# Fitting a nanobody to a Deinococcus RHS repeat protein

How does a binder cover aromatic rings while also satisfying the charged side chains and exposed backbone around them? This site on an RHS repeat protein from Deinococcus presents all three. Its rings invite nonpolar packing, while its polar groups need hydrogen-bond partners to replace any water they lose.

The target, possibly one domain of the full protein: MGGLRVCERGDTTYLLDRSGRVRSLTYARLVPDNRLWVRQSYDRAGRLTGLSVNWSGFAGRLLDVRGSFDARGRLVKETGFRARGVTTPLGSYLRAVPRGLTC

The starting nanobody: QLQLVESGGGLVQAGGSMRLSCAASGTESFDIMGWHRQAPGKQRELVARIIGRSTYYDDSVKGRFTISRDNTKNTVYLQMNSLKVEDTAVYYCAAAPPFTAYSSESGKSYWGQGTQVTVSS

Co-folded model of the target and the binder:
């Protein structure tokens, strides 16, 4: 992670480049028998490019997926594991990047 | 307060059938419901789960057990056919609410107290 600064706010961790742009957003929701870990990736222009979602619980592995986004912010590819019956859109795992985030 | 209440267990002869029920008290909706079992001296294991209309079964019960759900009653069932002595266990119902970026739920899973199923030869 050369040149990136770590900024933690609540349960969310941001990696910032030298210009203060967010390059990574990671959060976790960890409770007994239900674990969710999400990473959002951004390019140098601040555009969302990728999303990784890991979700498991008492019923086993539910999601282990990676999504790719185009320049308009649309999900164009989903790869990995999605348990049958889990229809949650990947967009429901996205958290907004705060404007003017400072650390 | 939310509670899961299992019913329908008991003693059954090998080759027989039994139906377990699990009702959720309260107003919570659940995305995932399922059944685990724990035999004496063994760890609790997933038997079956249902998510929406999609089902999953452990290989040891596939073709013999059927999980189903009545969303109007917030109830999940386990129909067990062709029972074997090795199916003897305490059967536990489990449920989990939606778990996303901003869901209002804590994400906590809920477990029933268990119901004994004993299969005699």
């Amino acid at each position: 992670m050369g040149g990136l600064r770590v900024c933690e706010r609540g349960d969310t961790t941001y990696l910032l480049d030298r210009s203060g742009r967010v390059r990574s957003l990671t959060y976790a929701r960890l409770v007994p028998d239900n674990r969710l870990w999400v990473r959002q990736s951004y390019d140098r222009a601040g555009r969302l490019t990728g999303l990784s979602v890991n979700w498991s619980g008492f019923a086993g592995r539910l999601l282990d997926v990676r999504g790719s986004f185009d320049a308009r912010g649309r999900l164009v590819k989903e790869t990995g594991f999605r348990a049958r019956g889990v229809t949650t859109p990947l967009g429901s795992y996205l958290r907004a990047v705060p404007r003017g985030l400072t650390c | 307060q939310l509670q899961l209440v299992e019913s329908g267990g008991g003693l059954v002869q090998a080759g027989g059938s039994m139906r377990l029920s699990c009702a959720a008290s309260g107003t919570e909706s659940f995305d995932i419901m399922g059944w685990h079992r724990q035999a004496p001296g063994k760890q609790r294991e997933l038997v079956a789960r249902i998510i929406g209309r999609s089902t999953y079964y452990d290989d040891s019960v596939k073709g013999r057990f059927t999980i189903s759900r009545d969303n109007t009653k917030n109830t999940v069932y386990l129909q067990m056919n062709s029972l074997k002595v090795e199916d003897t266990a305490v059967y536990y119902c489990a449920a989990a609410p939606p778990f996303t970026a901003y869901s209002s739920e804590s994400g906590k899973s809920y477990w029933g107290q268990g119901t004994q199923v004993t299969v005699s030869s």

Numbering runs sequentially along each chain, with no antibody scheme. At the start, the nanobody's framework and its CDR1 and CDR3 loops gather around target W55 and F58. CDR2 lies along target R84 to V86, and CDR3 reaches on to target R29 and R95. All structures and binding outcomes here are computed predictions, not measurements.

## Y102→T/G107→I

In CDR3, Y102 rests on target R95 and hydrogen-bonds to the backbone of target A96, while the backbone of G107 bonds to target N34. What happens with threonine and isoleucine in their places?

Prediction: Expected affinity is about the same, and the starting design stays. Neither new residue holds a steady contact. Hydrogen bonds to target R29 rearrange and binder S109 gains one to target D33, which may offset the losses.

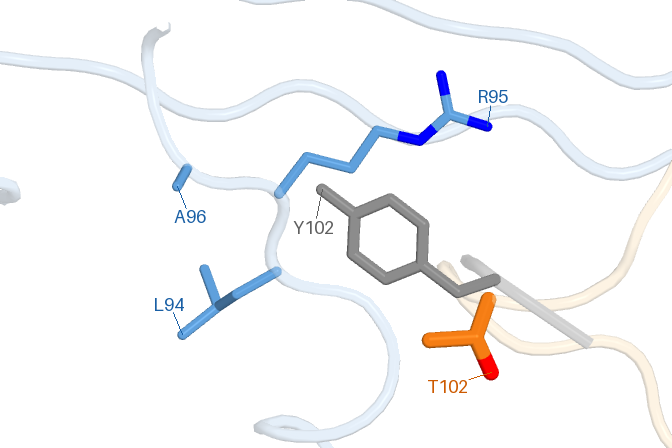
Y102→T is shown with the old side chain in gray, the new one in orange, and target L94, R95 and A96 in blue. In every panel, a dashed line is a polar contact in that particular model; only those that persist from model to model count as bonds in the text.

## A94→V

Binder A94, at the base of CDR3, sits against target F58. How does the larger valine fare?

Prediction: The variant is predicted to bind worse and is set aside. It has no reliable modelled placement, so crowding of target F58 is only a plausible explanation.

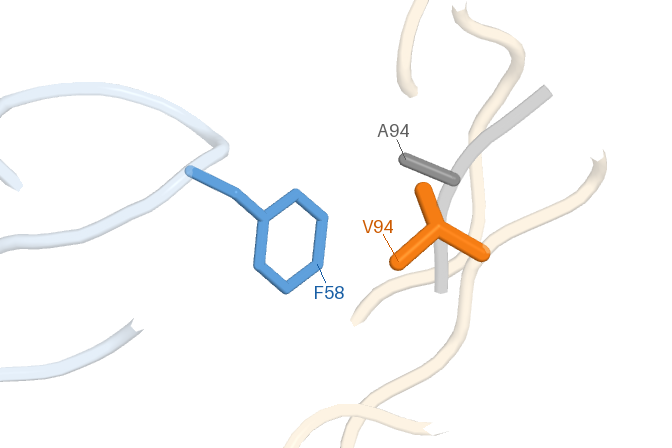
A94→V is shown beside target F58.

## S109→T

S109 in CDR3 hydrogen-bonds to the backbone of target D33. What does threonine's extra methyl group do?

Prediction: Predicted affinity increases, making this the best design so far. T109 keeps the bond and now lies against target D33 and F58. That packing probably outweighs a lost bond between the backbone of binder E105 and target R29.

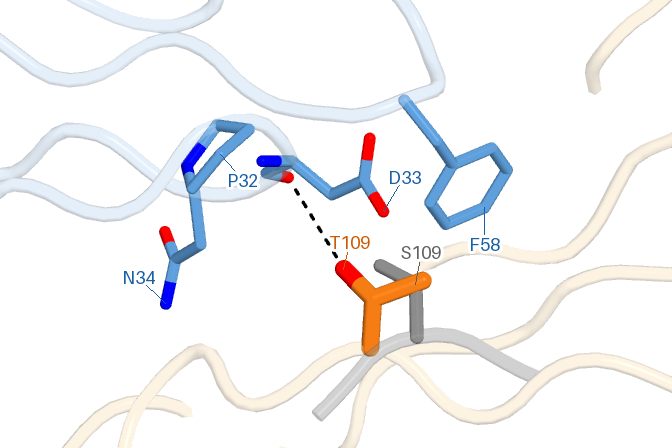
S109→T is shown with target P32, D33, N34 and F58.

## S103→N

In the best design so far, S103 of CDR3 has no stable partner on the target. Does the longer asparagine change anything?

Prediction: It is inferior by the score, so serine stays. N103 finds no stable partner either, and the contacts leave the decline unexplained.

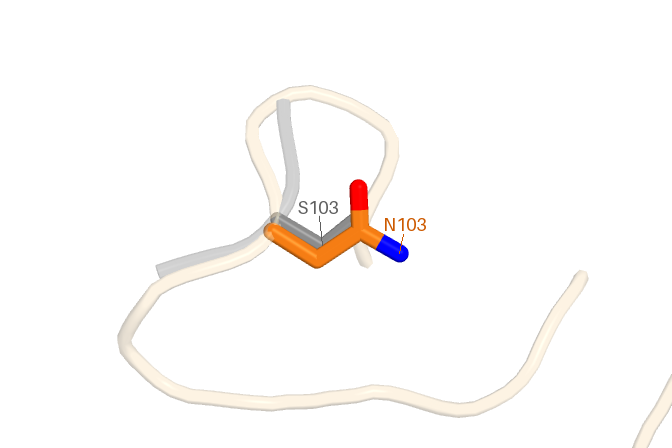
S103→N is shown with no target residue near enough to draw.

## A101→Q

A101 in CDR3 touches target Y93, and its backbone hydrogen-bonds to target R95. What follows from a long, polar glutamine here?

Prediction: Computed affinity decreases sharply, and alanine is kept. No dependable bound arrangement emerges. The added length may disturb how this part of the loop settles against target Y93.

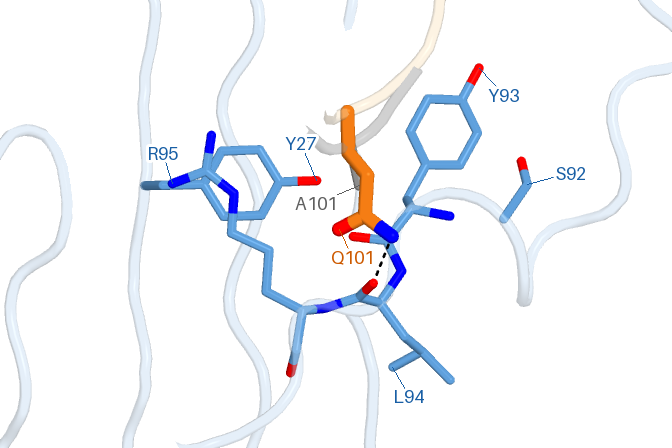
A101→Q is shown with target Y27 and S92 to R95.

## A96→V

Binder A96, also in CDR3, only grazes target F58. What if valine extends its reach?

Prediction: The substitution is expected to reduce affinity and is dropped. V96 meets both W55 and F58 of the target, but binder F99 loses target W55, and binder W111 stops packing against target D33. Valine seems to gain its contacts at its neighbors' expense.

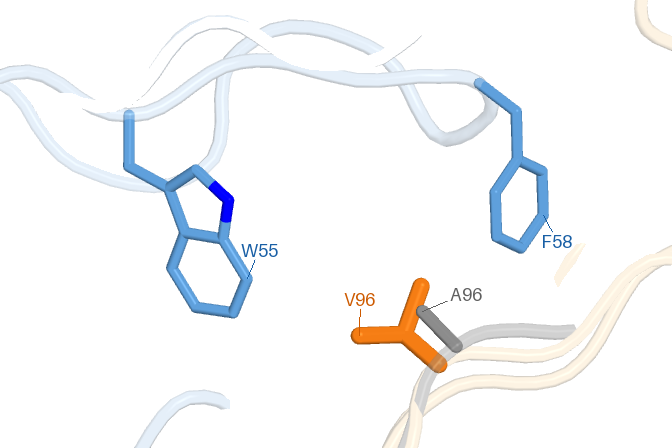
A96→V is shown next to target W55 and F58.

## A101→W

Binder A101 offers target Y93 just a methyl group, alongside its backbone bond to target R95. How does tryptophan's broad ring system compare?

Prediction: This variant is predicted to bind far worse and is discarded. It cannot be placed on the target with confidence. Aromatic rings can pair well, but here the bulk probably unseats the loop.

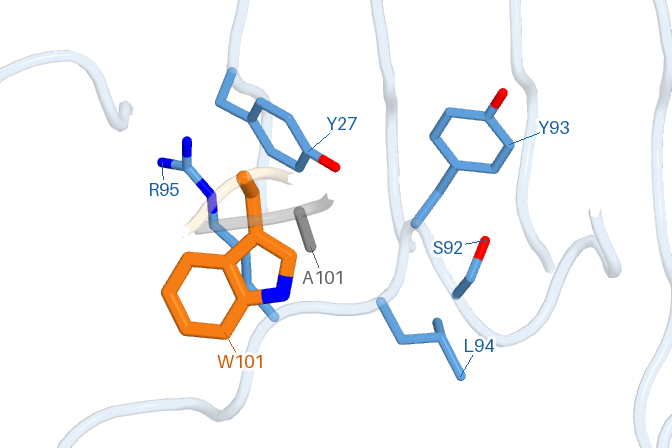
A101→W is shown near target Y27, Y93 and R95.

## A101→Q/T109→A

Binder A101 contacts target Y93 and R95, while binder T109 bonds to the backbone of target D33 and touches target D33 and F58. What do glutamine and alanine, respectively, do together?

Prediction: The pair is inferior by the score and is not adopted. Q101 contacts target Y27, R29 and L94 instead, and A109 keeps only target F58. Binder R49 gains a bond to the backbone of target A59, but binder Y102 loses both its contacts, suggesting that glutamine shifts the loop.

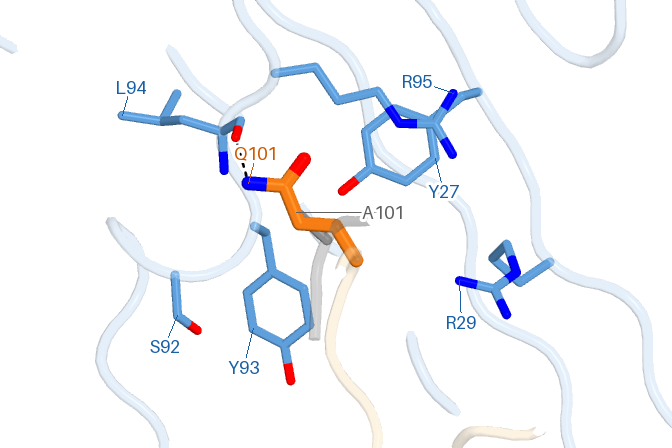
A101→Q is shown among target Y27, R29 and S92 to R95.

## R49→L

R49 in CDR2 leans on target A59. How does a shorter, uncharged leucine serve there?

Prediction: Predicted affinity decreases steeply, so arginine remains. With no trustworthy model of the complex, the cause is uncertain. Leucine lacks arginine's reach and its ability to hydrogen-bond to the backbone of target A59, and either could matter.

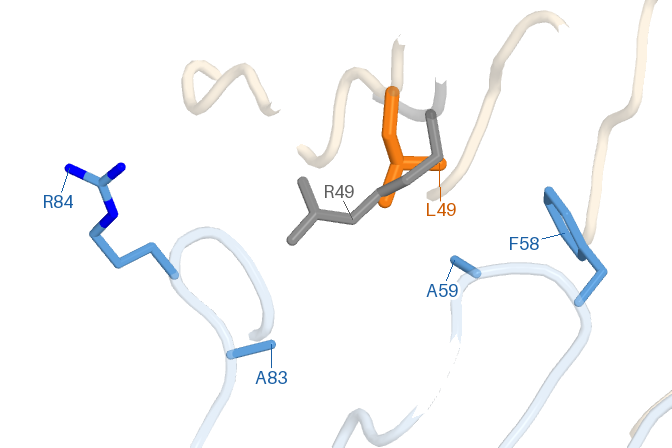
R49→L is shown with target F58, A59, A83 and R84.

## A101→W/G107→Y

Binder A101 sits on target Y93 and bonds to target R95, and the backbone of binder G107 bonds to target N34. What if both small residues become aromatic?

Prediction: The combination is expected to reduce affinity greatly and is left behind. Its contacts cannot be read reliably. Tryptophan alone causes a large drop, so this says little about the tyrosine.

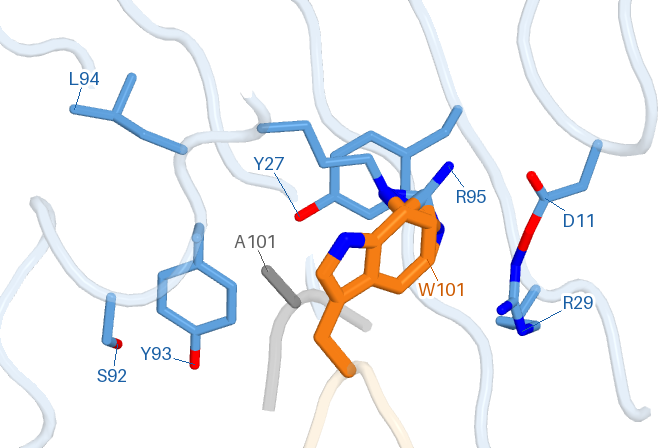
A101→W is shown with target D11, Y27, R29 and S92 to R95.

## P97→K/T109→A

P97 in CDR3 makes no lasting target contact, whereas T109 engages target D33 and F58. What comes of lysine at the first position and alanine at the second?

Prediction: The variant is predicted to bind better, and both substitutions carry forward. K97 has no steady contact, and A109 retains target F58 while giving up D33. Binder P98 now reaches target W55. Binder R49 bonds to the backbone of target A59 and touches target L62, which binder I32 releases. Removing a rigid proline may let CDR3 settle differently, though neither substitution is tested alone.

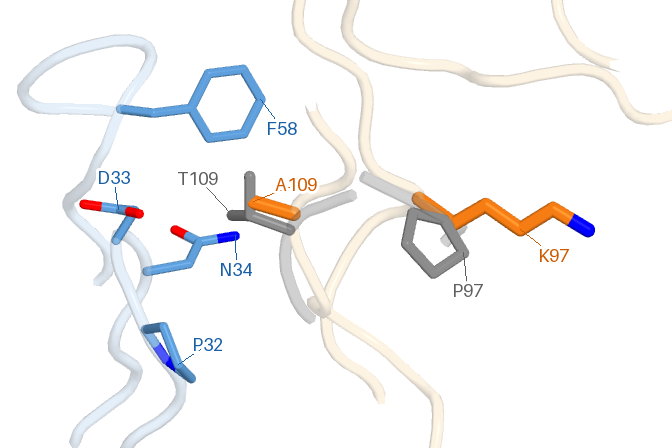
P97→K/T109→A is shown with target P32, D33, N34 and F58.

## G52→N/P98→A

G52 in CDR2 has no regular target partner, and P98 in CDR3 rests on target W55. How do asparagine and alanine perform in their places?

Prediction: The pair is superior by the score and becomes the best design so far. N52 brushes target G85 and T87, while A98 stays on target W55. Binder I51 gains target L62, and the backbone of binder F99 bonds to target Y93. Replacing glycine and proline alters backbone freedom, so either substitution might improve the fit of its neighbors.

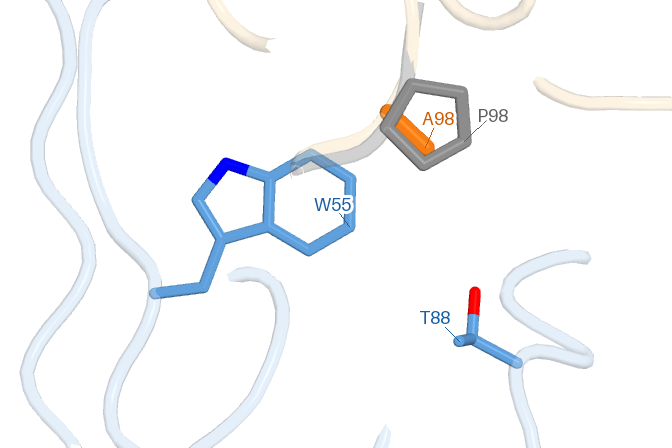
P98→A is shown with target W55 and T88.

## S54→P/F99→H

S54 in CDR2 touches target R84 and bonds to the backbone of target G85. F99 in CDR3 nestles among target R29, V31, N34, R35, L36 and W55. What is the effect of proline and histidine, respectively?

Prediction: Modelled affinity decreases, and neither is kept. P54 touches target R84 and G85 without the hydrogen bond. H99 bonds to the backbone of target N34 but loses target V31, R35 and Y93. The missing serine hydroxyl, the smaller and more polar ring, or both could be responsible.

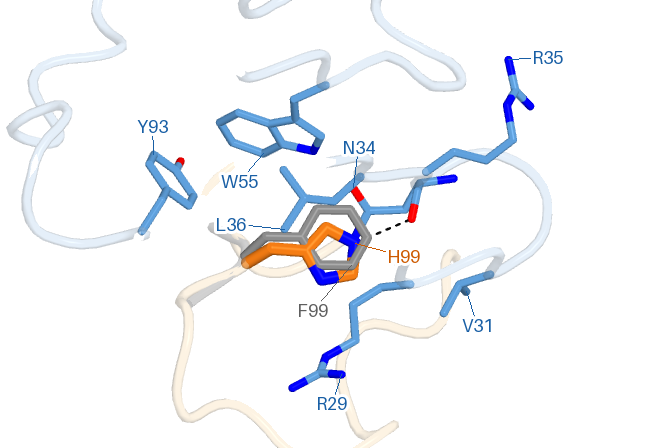
F99→H is shown among target R29, V31, N34, R35, L36, W55 and Y93.

## A101→N/K108→N

Binder A101 still contacts target Y93 and R95, while K108, farther along CDR3, just skims target V31. What does asparagine do at both positions?

Prediction: This variant is far inferior by the score and is rejected. N101 keeps alanine's contacts, touches target Y27 and bonds to the backbone of target S92 and L94. N108 grazes target V31 and P32. However, binder Y102 loses its bond to target A96, and binder S106 its backbone bond to target R29. The new bonds may come at the cost of the loop's wider fit.

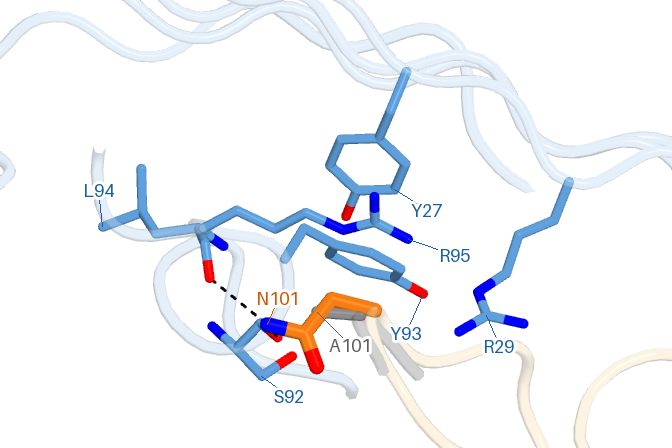
A101→N is shown with target Y27, R29 and S92 to R95.

## A98→P/Y102→T

Binder A98 touches target W55, and binder Y102 engages target R95 and A96. What if proline returns while tyrosine becomes threonine?

Prediction: The design is predicted to bind worse, so A98 and Y102 stay. P98 still meets target W55, but T102 only brushes target R29, and binder S54 loses its bond to target G85. Since Y102→T appears earlier in a neutral pair, the restored proline may share the blame.

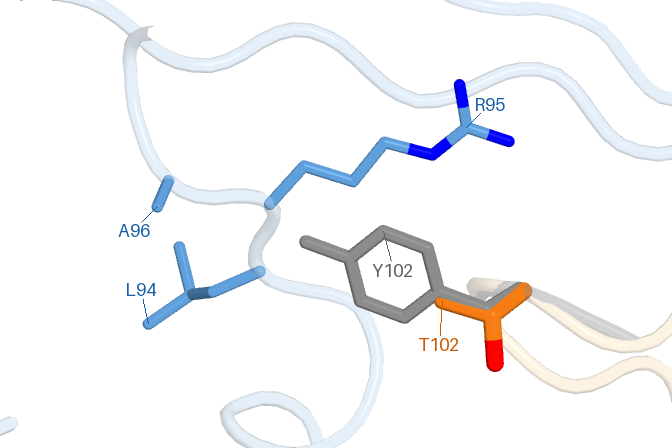
Y102→T is shown beside target L94, R95 and A96.

## F99→L/S106→W

Binder F99 occupies the patch around target L36 and W55, and S106 in CDR3 bonds to target R29 through both backbone and side chain. How do leucine and tryptophan compare?

Prediction: Together they are expected to reduce affinity, and neither is retained. L99 keeps much of the packing but misses target R29 and V31, while W106 has no steady contact. A looser hold on target R29 is a likely contributor.

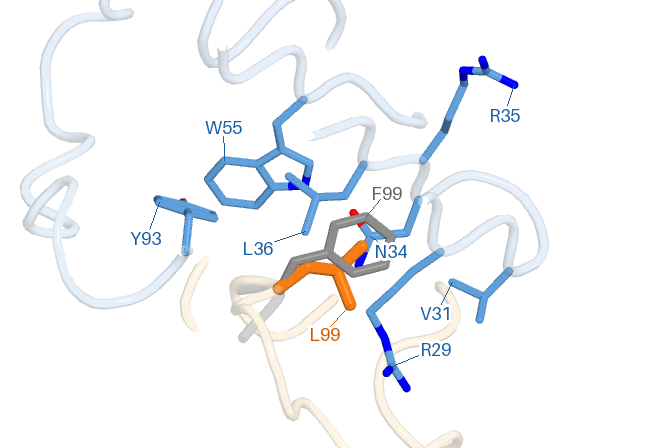
F99→L is shown among target R29, V31, N34, R35, L36, W55 and Y93.

## S106→W

Binder S106 offers its hydroxyl and backbone to target R29. What does tryptophan do here with binder F99 left in place?

Prediction: Predicted affinity decreases greatly, and serine stays. W106 lies against target R29 and V31 without hydrogen bonds, and binder S104 also loses its backbone bond to that arginine. Packing appears to be a poor replacement for these polar contacts. The drop is larger than with F99→L included, so leucine cannot be assumed harmful.

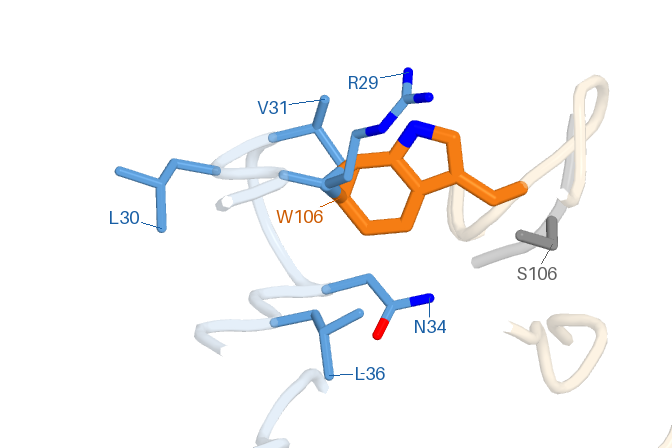
S106→W is shown with target R29, L30, V31, N34 and L36.

## I51→Y/Y102→E

I51 in CDR2 fits against target L62, G85 and V86, while binder Y102 rests on target R95 and bonds to target A96. What results from tyrosine at the first position and glutamate at the second?

Prediction: The variant is inferior by the score and is not taken forward. Y51 touches target W55 and V86 but leaves L62 and G85. E102 forms a salt bridge with target R95 and loses the bond to target A96. The charge pair may not repay these losses, though the two substitutions cannot be separated.

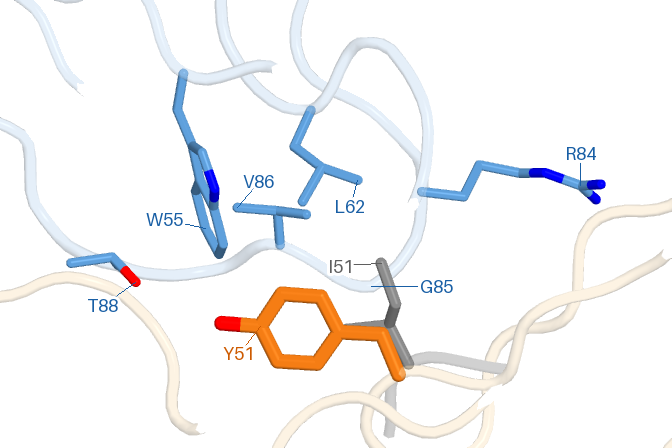
I51→Y is shown with target W55, L62, R84, G85, V86 and T88.

## The final design: G52→N/P97→K/P98→A/S109→A

The best design overall comes from the G52→N/P98→A variant, which inherits K97 and A109. It is predicted to bind far better than the starting nanobody, and its interface is modelled with confidence.

Its sequence: QLQLVESGGGLVQAGGSMRLSCAASGTESFDIMGWHRQAPGKQRELVARIINRSTYYDDSVKGRFTISRDNTKNTVYLQMNSLKVEDTAVYYCAAAKAFTAYSSESGKAYWGQGTQVTVSS

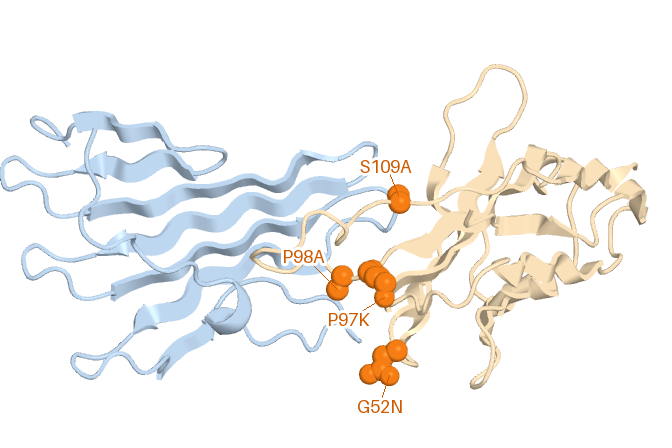
The final complex is shown with the target in pale blue, the binder in pale orange and the side chains that differ from the start as orange spheres.

## What this target wants from a binder

The predictions favor close packing around target W55 and F58. Binder I32, H36 and W111 supply the larger surfaces, with alanines at 94, 96, 98 and 109 alongside them. Even valine is disfavored at 94 and 96. Binder F99 spreads its nonpolar ring across the neighboring patch, and the best design has no proline at 97 or 98, although both are removed only in paired substitutions.

Around that core, the predictions favor hydrogen bonds from compact residues and backbone, with binder S103, S104 and S106 meeting target R29. Binder position 101 does best as alanine against target Y93, and neither variant that replaces binder Y102 improves on it. In CDR2, the favored design keeps a long, polar arginine at 49, an aliphatic isoleucine at 51 and a hydrogen-bonding serine at 54.

The substitutions to avoid most are larger side chains at binder position 101, tryptophan at 106 and leucine at 49. New contacts often accompany lower predicted affinity here, so judge each substitution by what its neighbors keep as well as by what it gains.